User: The target is the FtsH ternary system domain-containing protein from Myxococcia, and the binder is a 64-residue minibinder.
Target sequence: MSQLYHIQLKASVSETYDLSDKTVHQLDLTEILPEDEMKDILKGRLQERGYEEKEPGIWSKQQEGGVEVNINLENMELTAHIKEEKELETEVAVRGSGYSRENARNEARNQLSHAQDSAKEKLDAEGQKLQRQLTKQLEEGEQERLREVNEILQEVYAESLKRRAGQLGEIMEIHESKEQGQYELTIHVTQ
Starting binder sequence: GKRSIRLPIKVNEPNPDDPRLPEIARRYLAMLAKAFLDGDEKKYEELIEEAYKKYGITAEVIEE

Predicted starting complex, target first:
């Protein structure tokens, strides 16, 4: 007498994804004073803005949203790096049949293996979606990061020009103004 | 005698949407100020021509 057996198997599929992205921008530091002196001014201004020297010549600051901002003074590169570790999990269930318990179990195990492979592919696709969201978040902050660094560089230039002007004589006035499309600097020096 | 540097830099609108022009204009302002303070008239004139030719940026120095 033949009897049809049914076996149901369940499993969890879990994957950990290390998501990251970065941007790199080349900065230009115009030599108004000798390079070493200007870099010393830059270090001071970076420290005032919350940067810390993480490694020799690499100044770092943590920004909102898990973004680490690095300025490498050796090659004058600005790097913004975002990282997130994400664990994704799903559950699969399959059913096998056969005219013996062993056959039903073997069918269910084969189906479970295929279901687990398919589930992993779906988790990988979800990880890729999260990666794109991370990249978009990094990109949304780019203009503000560039604005901050450019403000720092402008402060370095202003201090450098002040020192250069002081070498020429007594500084009577320094005035800077900024409007859309127009930038003005006035330095009065008495010789 | 007193000397003053006023470097009004204007961006010509051949690329009004270029997000890098404010940064570039500030860099030229610093370079022009340095050249003026050094008395390097040749370098100053070269920078004005370069800024205009490459980016449409104009600059002038006002003495009082």
């Amino acid at each position: 007498m033949s009897q049809l057996y049914h076996i149901q198997l369940k499993a969890s599929v879990s994957e950990t994804y290390d998501l990251s992205d970065k941007t790199v921008h080349q900065l230009d530091l115009t030599e108004i004073l000798p390079e070493d002196e200007m870099k010393d001014i830059l270090k001071g201004r970076l420290q005032e803005r919350g940067y810390e020297e993480k490694e020799p010549g690499i100044w770092s600051k943590q920004q909102e949203g898990g973004v680490e901002v690095n300025i490498n003074l050796e090659n004058m590169e600005l790097t913004a790096h975002i990282k997130e570790e994400k664990e994704l999990e799903t559950e699969v269930a399959v059913r096998g049949s056969g005219y013996s318990r062993e056959n039903a179990r073997n069918e269910a195990r084969n189906q479970l293996s295929h279901a687990q492979d398919s589930a992993k592919e779906k988790l990988d696709a979800e990880g890729q979606k999260l990666q794109r969201q991370l990249t978009k978040q990094l990109e949304e902050g780019e203009q503000e990061r560039l604005r901050e660094v450019n403000e720092i560089l402008q402060e370095v230039y202003a201090e450098s020009l002040k020192r250069r002007a002081g070498q020429l004589g007594e500084i009577m006035e320094i005035h800077e103004s900024k409007e859309q499309g127009q930038y003005e600097l006035t330095i009065h020096v008495t010789q | 005698g007193k000397r003053s540097i006023r470097l009004p830099i204007k961006v010509n609108e051949p690329n009004p949407d270029d997000p890098r022009l404010p940064e570039i204009a500030r860099r030229y302002l610093a370079m022009l100020a340095k050249a003026f303070l050094d008395g390097d008239e040749k370098k100053y004139e070269e920078l004005i021509e370069e800024a205009y030719k490459k980016y449409g940026i104009t600059a002038e120095v006002i003495e009082e």
The complex structures are predicted, and each verdict on binding is computed from them rather than measured. The first variant is S4A/I9S, with both replacements in the binder's first strand. How does it fare against the starting design?

Reply: It is predicted to be damaging, so the starting design remains the working design. There, Ser4 rests on the target's His188, and Ile9 pairs backbone to backbone with the target's Tyr183. The model can't place the variant with confidence, so it shows no new contacts to compare. One possible reason is that both side chains shrink, leaving less to hold the strand in place, but the two effects can't be separated.

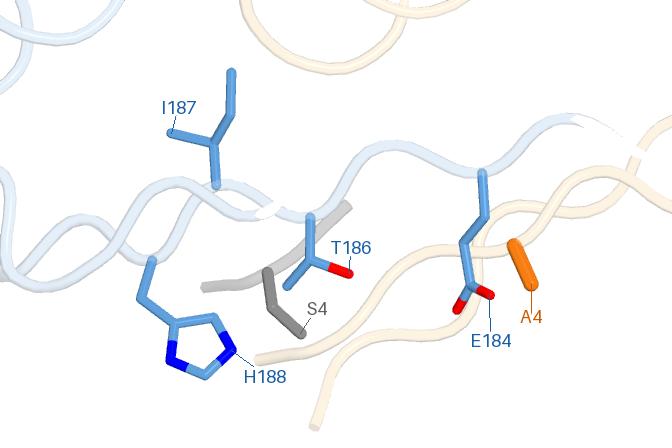
S4A laid onto the earlier design's pose, near target residues Glu184, Thr186, Ile187 and His188, with the old side chain gray, the new one orange and the target blue. Only one of the repeated predictions is pictured each time, with dashes for its possible hydrogen bonds; the text counts only contacts that most of the models share.

User: Next is M31A, a single replacement in the binder's first helix. What does it do?

Reply: This replacement is predicted to be damaging, and Met31 stays. In the working design, Met31 lies against Thr30 in a target loop. Alanine is much smaller and probably can't fill that space. The variant's own placement is too uncertain to show what Ala31 touches.

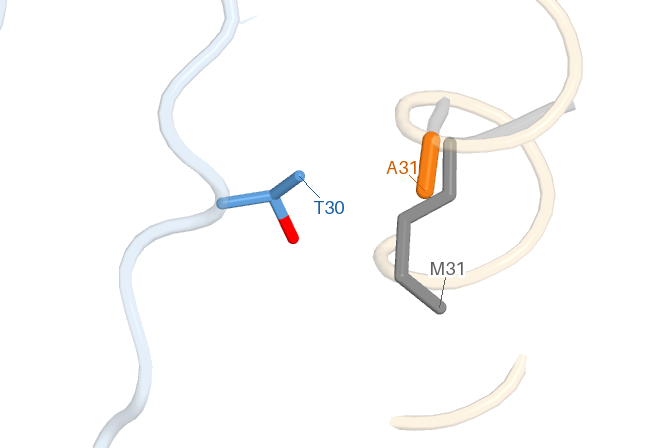
M31A beside target residue Thr30.

User: What about R6E/L37F, which changes Arg6 in the first strand and Leu37 in the first helix?

Reply: Together they are predicted to be damaging, and neither is kept. Arg6 forms a salt bridge with the target's Glu184, while Leu37 packs against Ala165 and Leu168 on a target helix. Glu6 would put a negative charge where a positive one had met Glu184, a likely source of trouble. The part played by Phe37 is unknown, because the prediction gives no reliable pose.

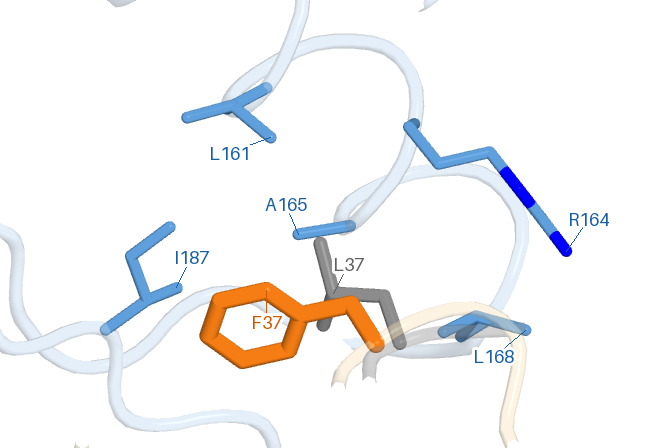
L37F laid onto the earlier design's pose, near target residues Leu161, Arg164, Ala165, Leu168 and Ile187.

User: Now K10H, alone, in the first strand. Does the working design change?

Reply: No, K10H is predicted to be damaging. That is hard to explain from the contacts: Lys10 only grazes the target's Gly181 and Gln182, and His10 has no trustworthy position to compare with it.

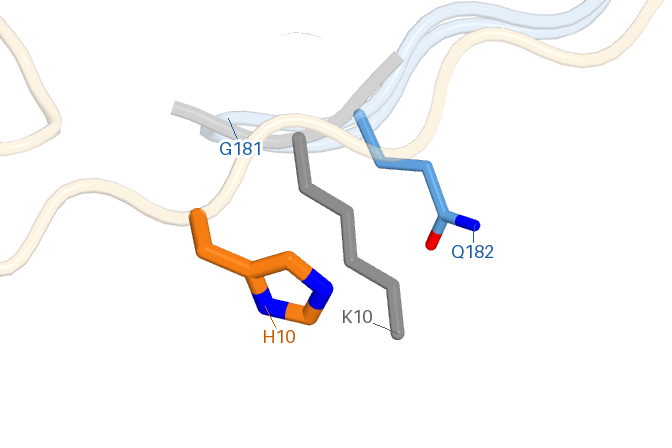
K10H laid onto the earlier design's pose, near target residues Gly181 and Gln182.

User: Position 10 comes up again in K10S/L37M, this time with a replacement in the first helix. What is the verdict?

Reply: The pair is predicted to be strongly damaging, so Lys10 and Leu37 both stay. Lys10 has little contact to lose, whereas Leu37 packs on Ala165 and Leu168. Methionine is greasy too, so a loss of greasy character doesn't explain the drop. With no dependable pose for the variant, the cause stays open.

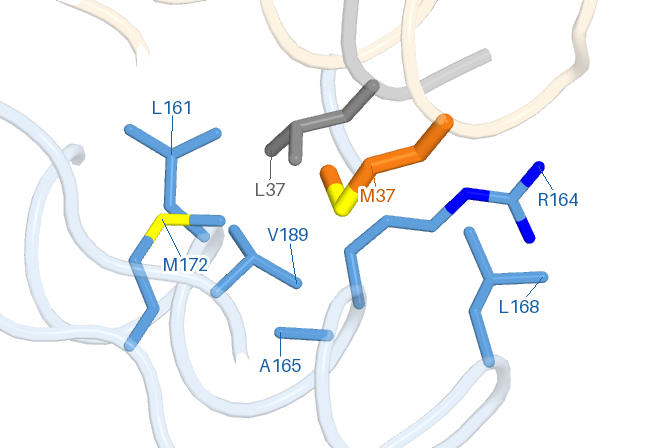
L37M near target residues Leu161, Arg164, Ala165, Leu168, Met172 and Val189.

User: P22Q replaces a proline near the start of the first helix. How does that one turn out?

Reply: It is predicted to be strongly advantageous, and P22Q becomes part of the working design. Pro22 only skims the target's Tyr183, while Gln22 packs against it, perhaps because its side chain is longer and more flexible.

The whole pose also shifts. In the first strand, Ile5 now pairs backbone to backbone with Val189, Leu7 with Ile187 and Ile9 with Leu185, while Arg3 moves from Val189 to Gln191. Arg6 loses its salt bridge with Glu184. The gain therefore belongs to the new arrangement as a whole, not to the Tyr183 contact alone.

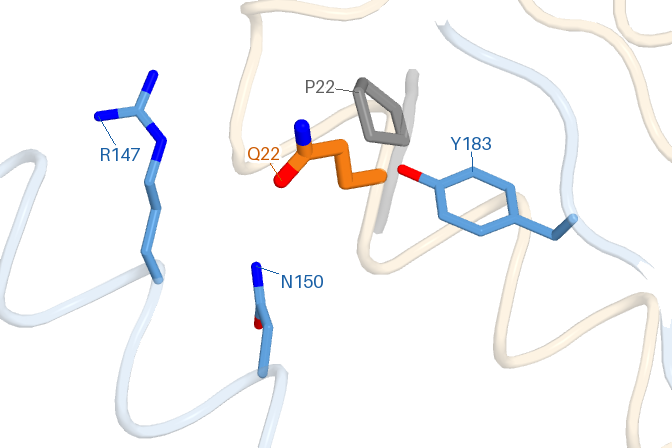
P22Q near target residues Arg147, Asn150 and Tyr183.

User: From that new working design, E13M/L29I changes a loop residue and a first-helix residue. What happens?

Reply: The variant is predicted to be strongly damaging and is dropped. Glu13 makes a backbone pairing with Gly181, packs on Gly181 and Tyr183, and hydrogen-bonds to Tyr183. Met13 keeps all of that except the hydrogen bond, which its nonpolar side chain can't replace. Ile29 still packs on Tyr183 and Leu185, as Leu29 did. The lost hydrogen bond may contribute, but it seems a small change for so large a drop.

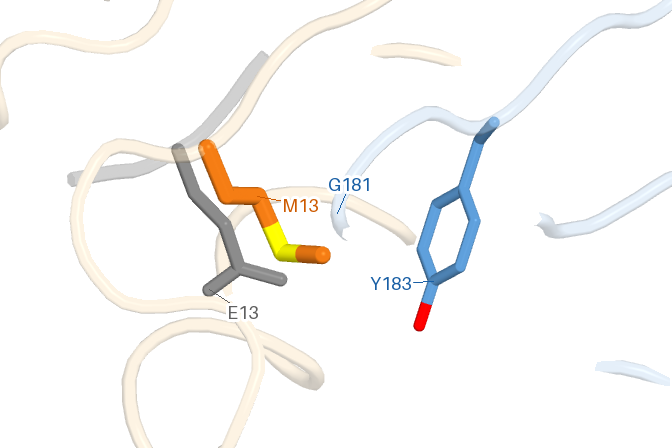
E13M near target residues Gly181 and Tyr183.

User: D17I/K34H pairs a loop position with one in the first helix. Is it carried forward?

Reply: It isn't; the variant is predicted to be strongly damaging. Asp17 has a backbone hydrogen bond to the target's Arg147, and Ile17 loses it, making only slight contact with Gln143. His34 still packs on Ile32, as Lys34 does. Glu13's hydrogen bond to Tyr183 and Ile62's packing on Glu184 disappear as well. Swapping an acidic residue for a greasy one near Arg147 probably hurts, though His34 can't be cleared of blame.

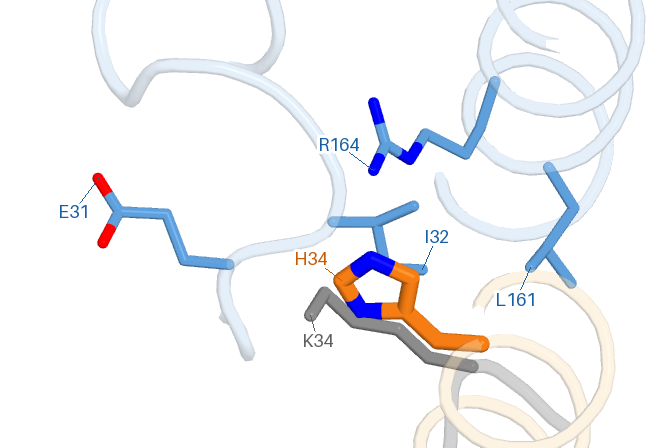
K34H near target residues Glu31, Ile32, Leu161 and Arg164.

User: I9D puts an aspartate in the middle of the first strand. What is predicted?

Reply: I9D is predicted to be damaging, so Ile9 remains. Its backbone pairing with Leu185 is lost, and Asp9 merely brushes Gln182. The pairings of Arg3, Ile5 and Leu7 go too, so one replacement undoes the contacts of a whole strand. A charged side chain is probably a poor substitute for a greasy one here.

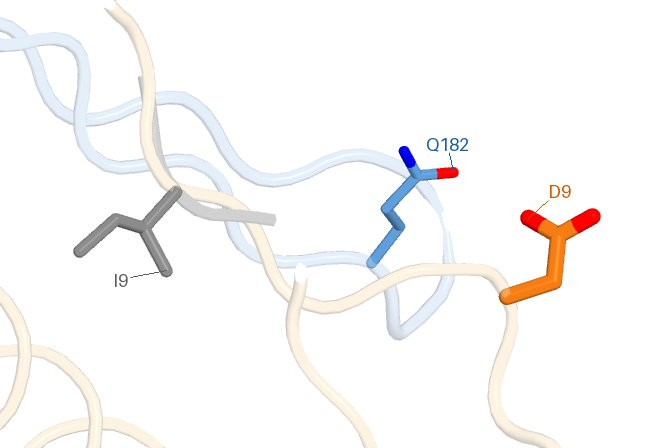
I9D near target residue Gln182, with the old binder laid onto the new pose.

User: And K34W/I62R, with one replacement in the first helix and one in the second strand?

Reply: This variant is predicted to be strongly damaging. In the working design, Lys34 packs on Ile32 and Ile62 packs on Glu184. On charge alone, Arg62 might be expected to suit Glu184, but the model finds no convincing pose in which to check that. The contacts can't say which replacement does the harm, and both are left out.

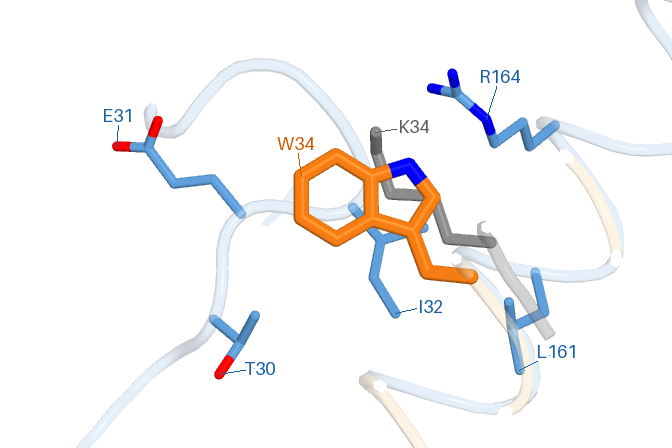
K34W near target residues Thr30, Glu31, Ile32, Leu161 and Arg164.

User: I5Y/P19S changes the first strand and the start of the first helix. Does it help or hurt?

Reply: It is predicted to be damaging, although Tyr5 looks good by itself: it keeps the backbone pairing with Val189 and adds packing and a hydrogen bond to Gln191. Pro19 is where contact is lost. It packs on Gln143 and Leu146 and has a backbone hydrogen bond to Asn150, while Ser19 just touches Asn150. The smaller, polar serine probably costs more than Tyr5 gains, but the pair was never split. Ile5 and Pro19 stay.

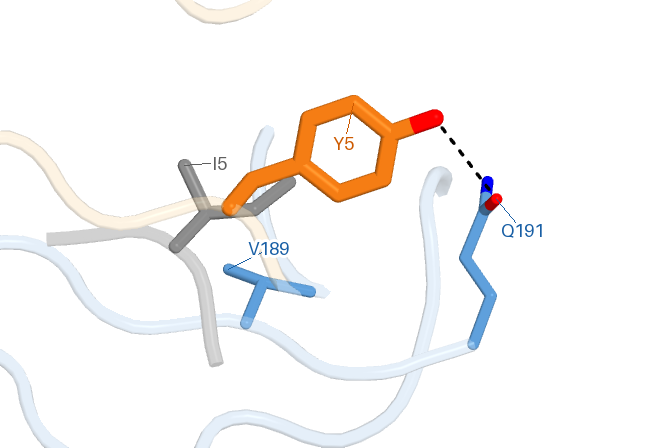
I5Y near target residues Val189 and Gln191.

User: D38N is a single replacement toward the end of the first helix. How does it compare?

Reply: It is predicted to be damaging, and Asp38 is kept. Asp38 forms a salt bridge with Arg164 on a target helix. Asn38 still hydrogen-bonds to Arg164 but has no charge to offer it, which is the likely reason for the drop. A new hydrogen bond from Lys34 to the backbone of Glu31 doesn't make up for it.

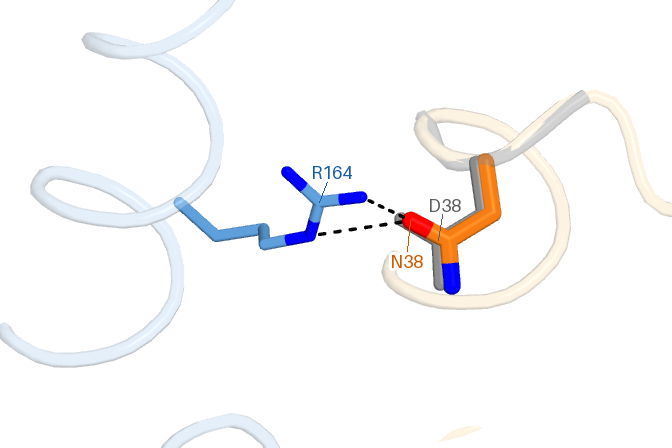
D38N near target residue Arg164.

User: I5R/A33N returns to position 5 and adds a replacement in the first helix. What is the outcome?

Reply: The pair is predicted to be damaging, so the working design is unchanged. Arg5 keeps the pairing with Val189, and Asn33 still packs on Leu161. Arg6 even gains a salt bridge with Glu173, but Ile9 loses its pairing with Leu185. Both replacements put polar side chains where greasy ones had been, which may be the problem, though the contacts don't settle it.

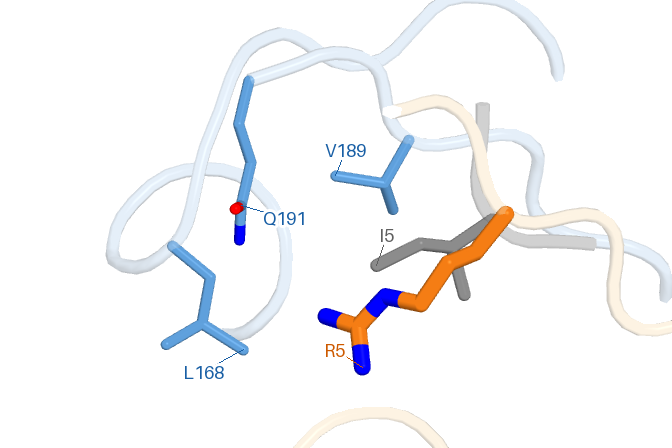
I5R near target residues Leu168, Val189 and Gln191.

User: R3K/P8R changes a loop residue and one in the first strand. Is it taken up?

Reply: Yes, it is predicted to be advantageous, and both replacements join the working design. Lys3 keeps the backbone pairing with Gln191 that Arg3 had. Pro8 scarcely meets Leu185 and Thr186, whereas Arg8 packs on Thr186 and forms a salt bridge with Glu184. That new pairing of opposite charges is the likeliest source of the gain, even though Ile62 loses its packing on Glu184. Lys3 isn't tested separately.

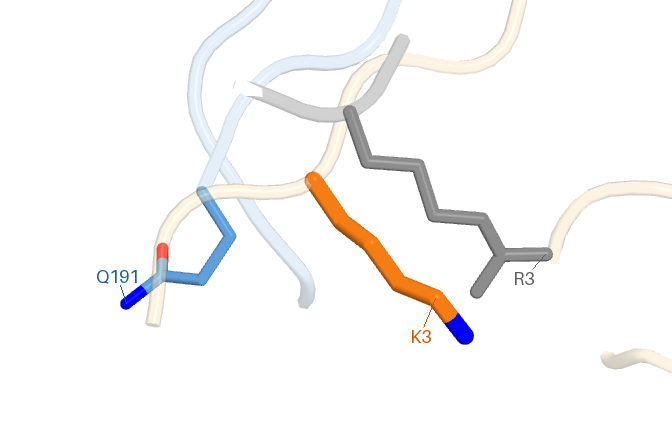
R3K near target residue Gln191.

User: E23I/R26T makes two replacements in the first helix, on top of those. What does the prediction say?

Reply: It is predicted to be advantageous, and both are carried forward. Glu23 packs on Asn150 but lies close to the like-charged Asp28. Ile23 removes that clash of charges and packs on Leu146 as well as Asn150.

Arg26 gives up a salt bridge with Glu176 and its packing on Tyr183. In exchange, Thr26 hydrogen-bonds to Asn150 and Gln154 and packs on Gln154 and Tyr157. Glu13 loses its backbone pairing with Gly181, so the gain has costs. A better match of greasy and polar surfaces probably helps, but the two replacements aren't separated.

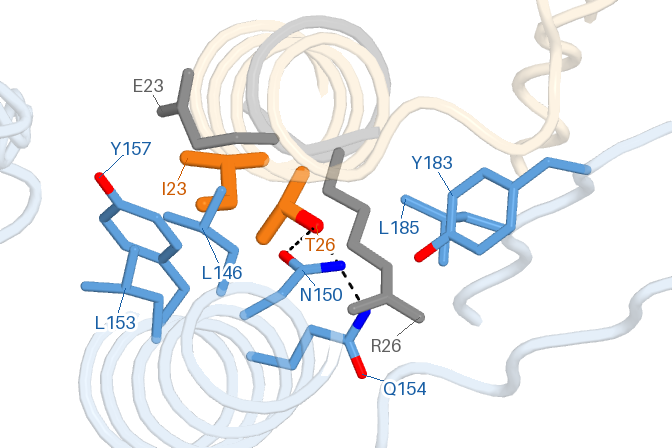
R26T and E23I near target residues Leu146, Asn150, Leu153, Gln154, Tyr157, Tyr183 and Leu185.

User: With every variant now compared, which design is best overall?

Reply: The last working design is, carrying R3K/P8R/P22Q/E23I/R26T. It is predicted to be strongly advantageous over the starting design, with a confidently modelled interface. Whether it binds in reality is unknown.
Final binder sequence: GKKSIRLRIKVNEPNPDDPRLQIIATRYLAMLAKAFLDGDEKKYEELIEEAYKKYGITAEVIEE

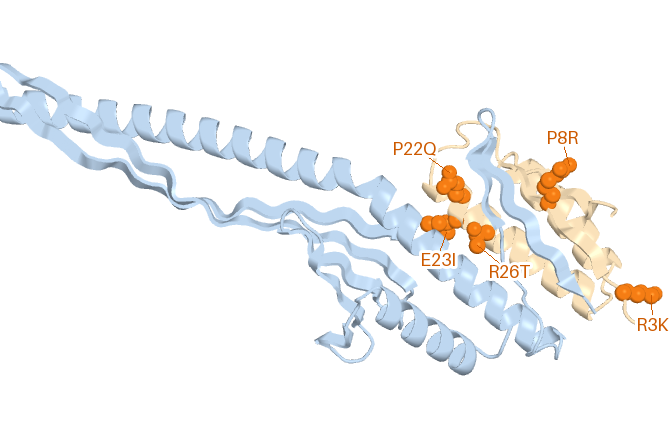
The whole final complex, with the target pale blue, the binder pale orange and the side chains that differ from the start shown as orange spheres.

User: What does this target seem to want from a binder?

Reply: The predictions favor a first strand that pairs along the target's edge from Tyr183 to Gln191, with a first helix packed beside it. In the strand, position 9 should stay greasy: aspartate alone is damaging there, and serine is damaging alongside S4A. Isoleucine is also the safest choice at position 5, though tyrosine and arginine were tried only with other replacements. Arginine at position 8 suits Glu184. Lysine is favored at position 10, for reasons the contacts don't show.

In the helix, position 22 favors glutamine against Tyr183, and position 31 needs more bulk than alanine to cover Thr30. Position 38 wants a full negative charge for Arg164. Isoleucine at 23 and threonine at 26 suit the surface around Leu146, Asn150 and Gln154, at least as a pair. Leucine at 37 and lysine at 34 are best left alone, since every variant that changes them is predicted to be damaging, though always with a second replacement present.

The things to avoid are a charge inside the pairing strand at position 9, the loss of the charge facing Arg164, and trimming side chains that fill space against the target. A replacement that keeps its local contacts can still fail, so the pose of the whole strand and helix matters as much as any single contact.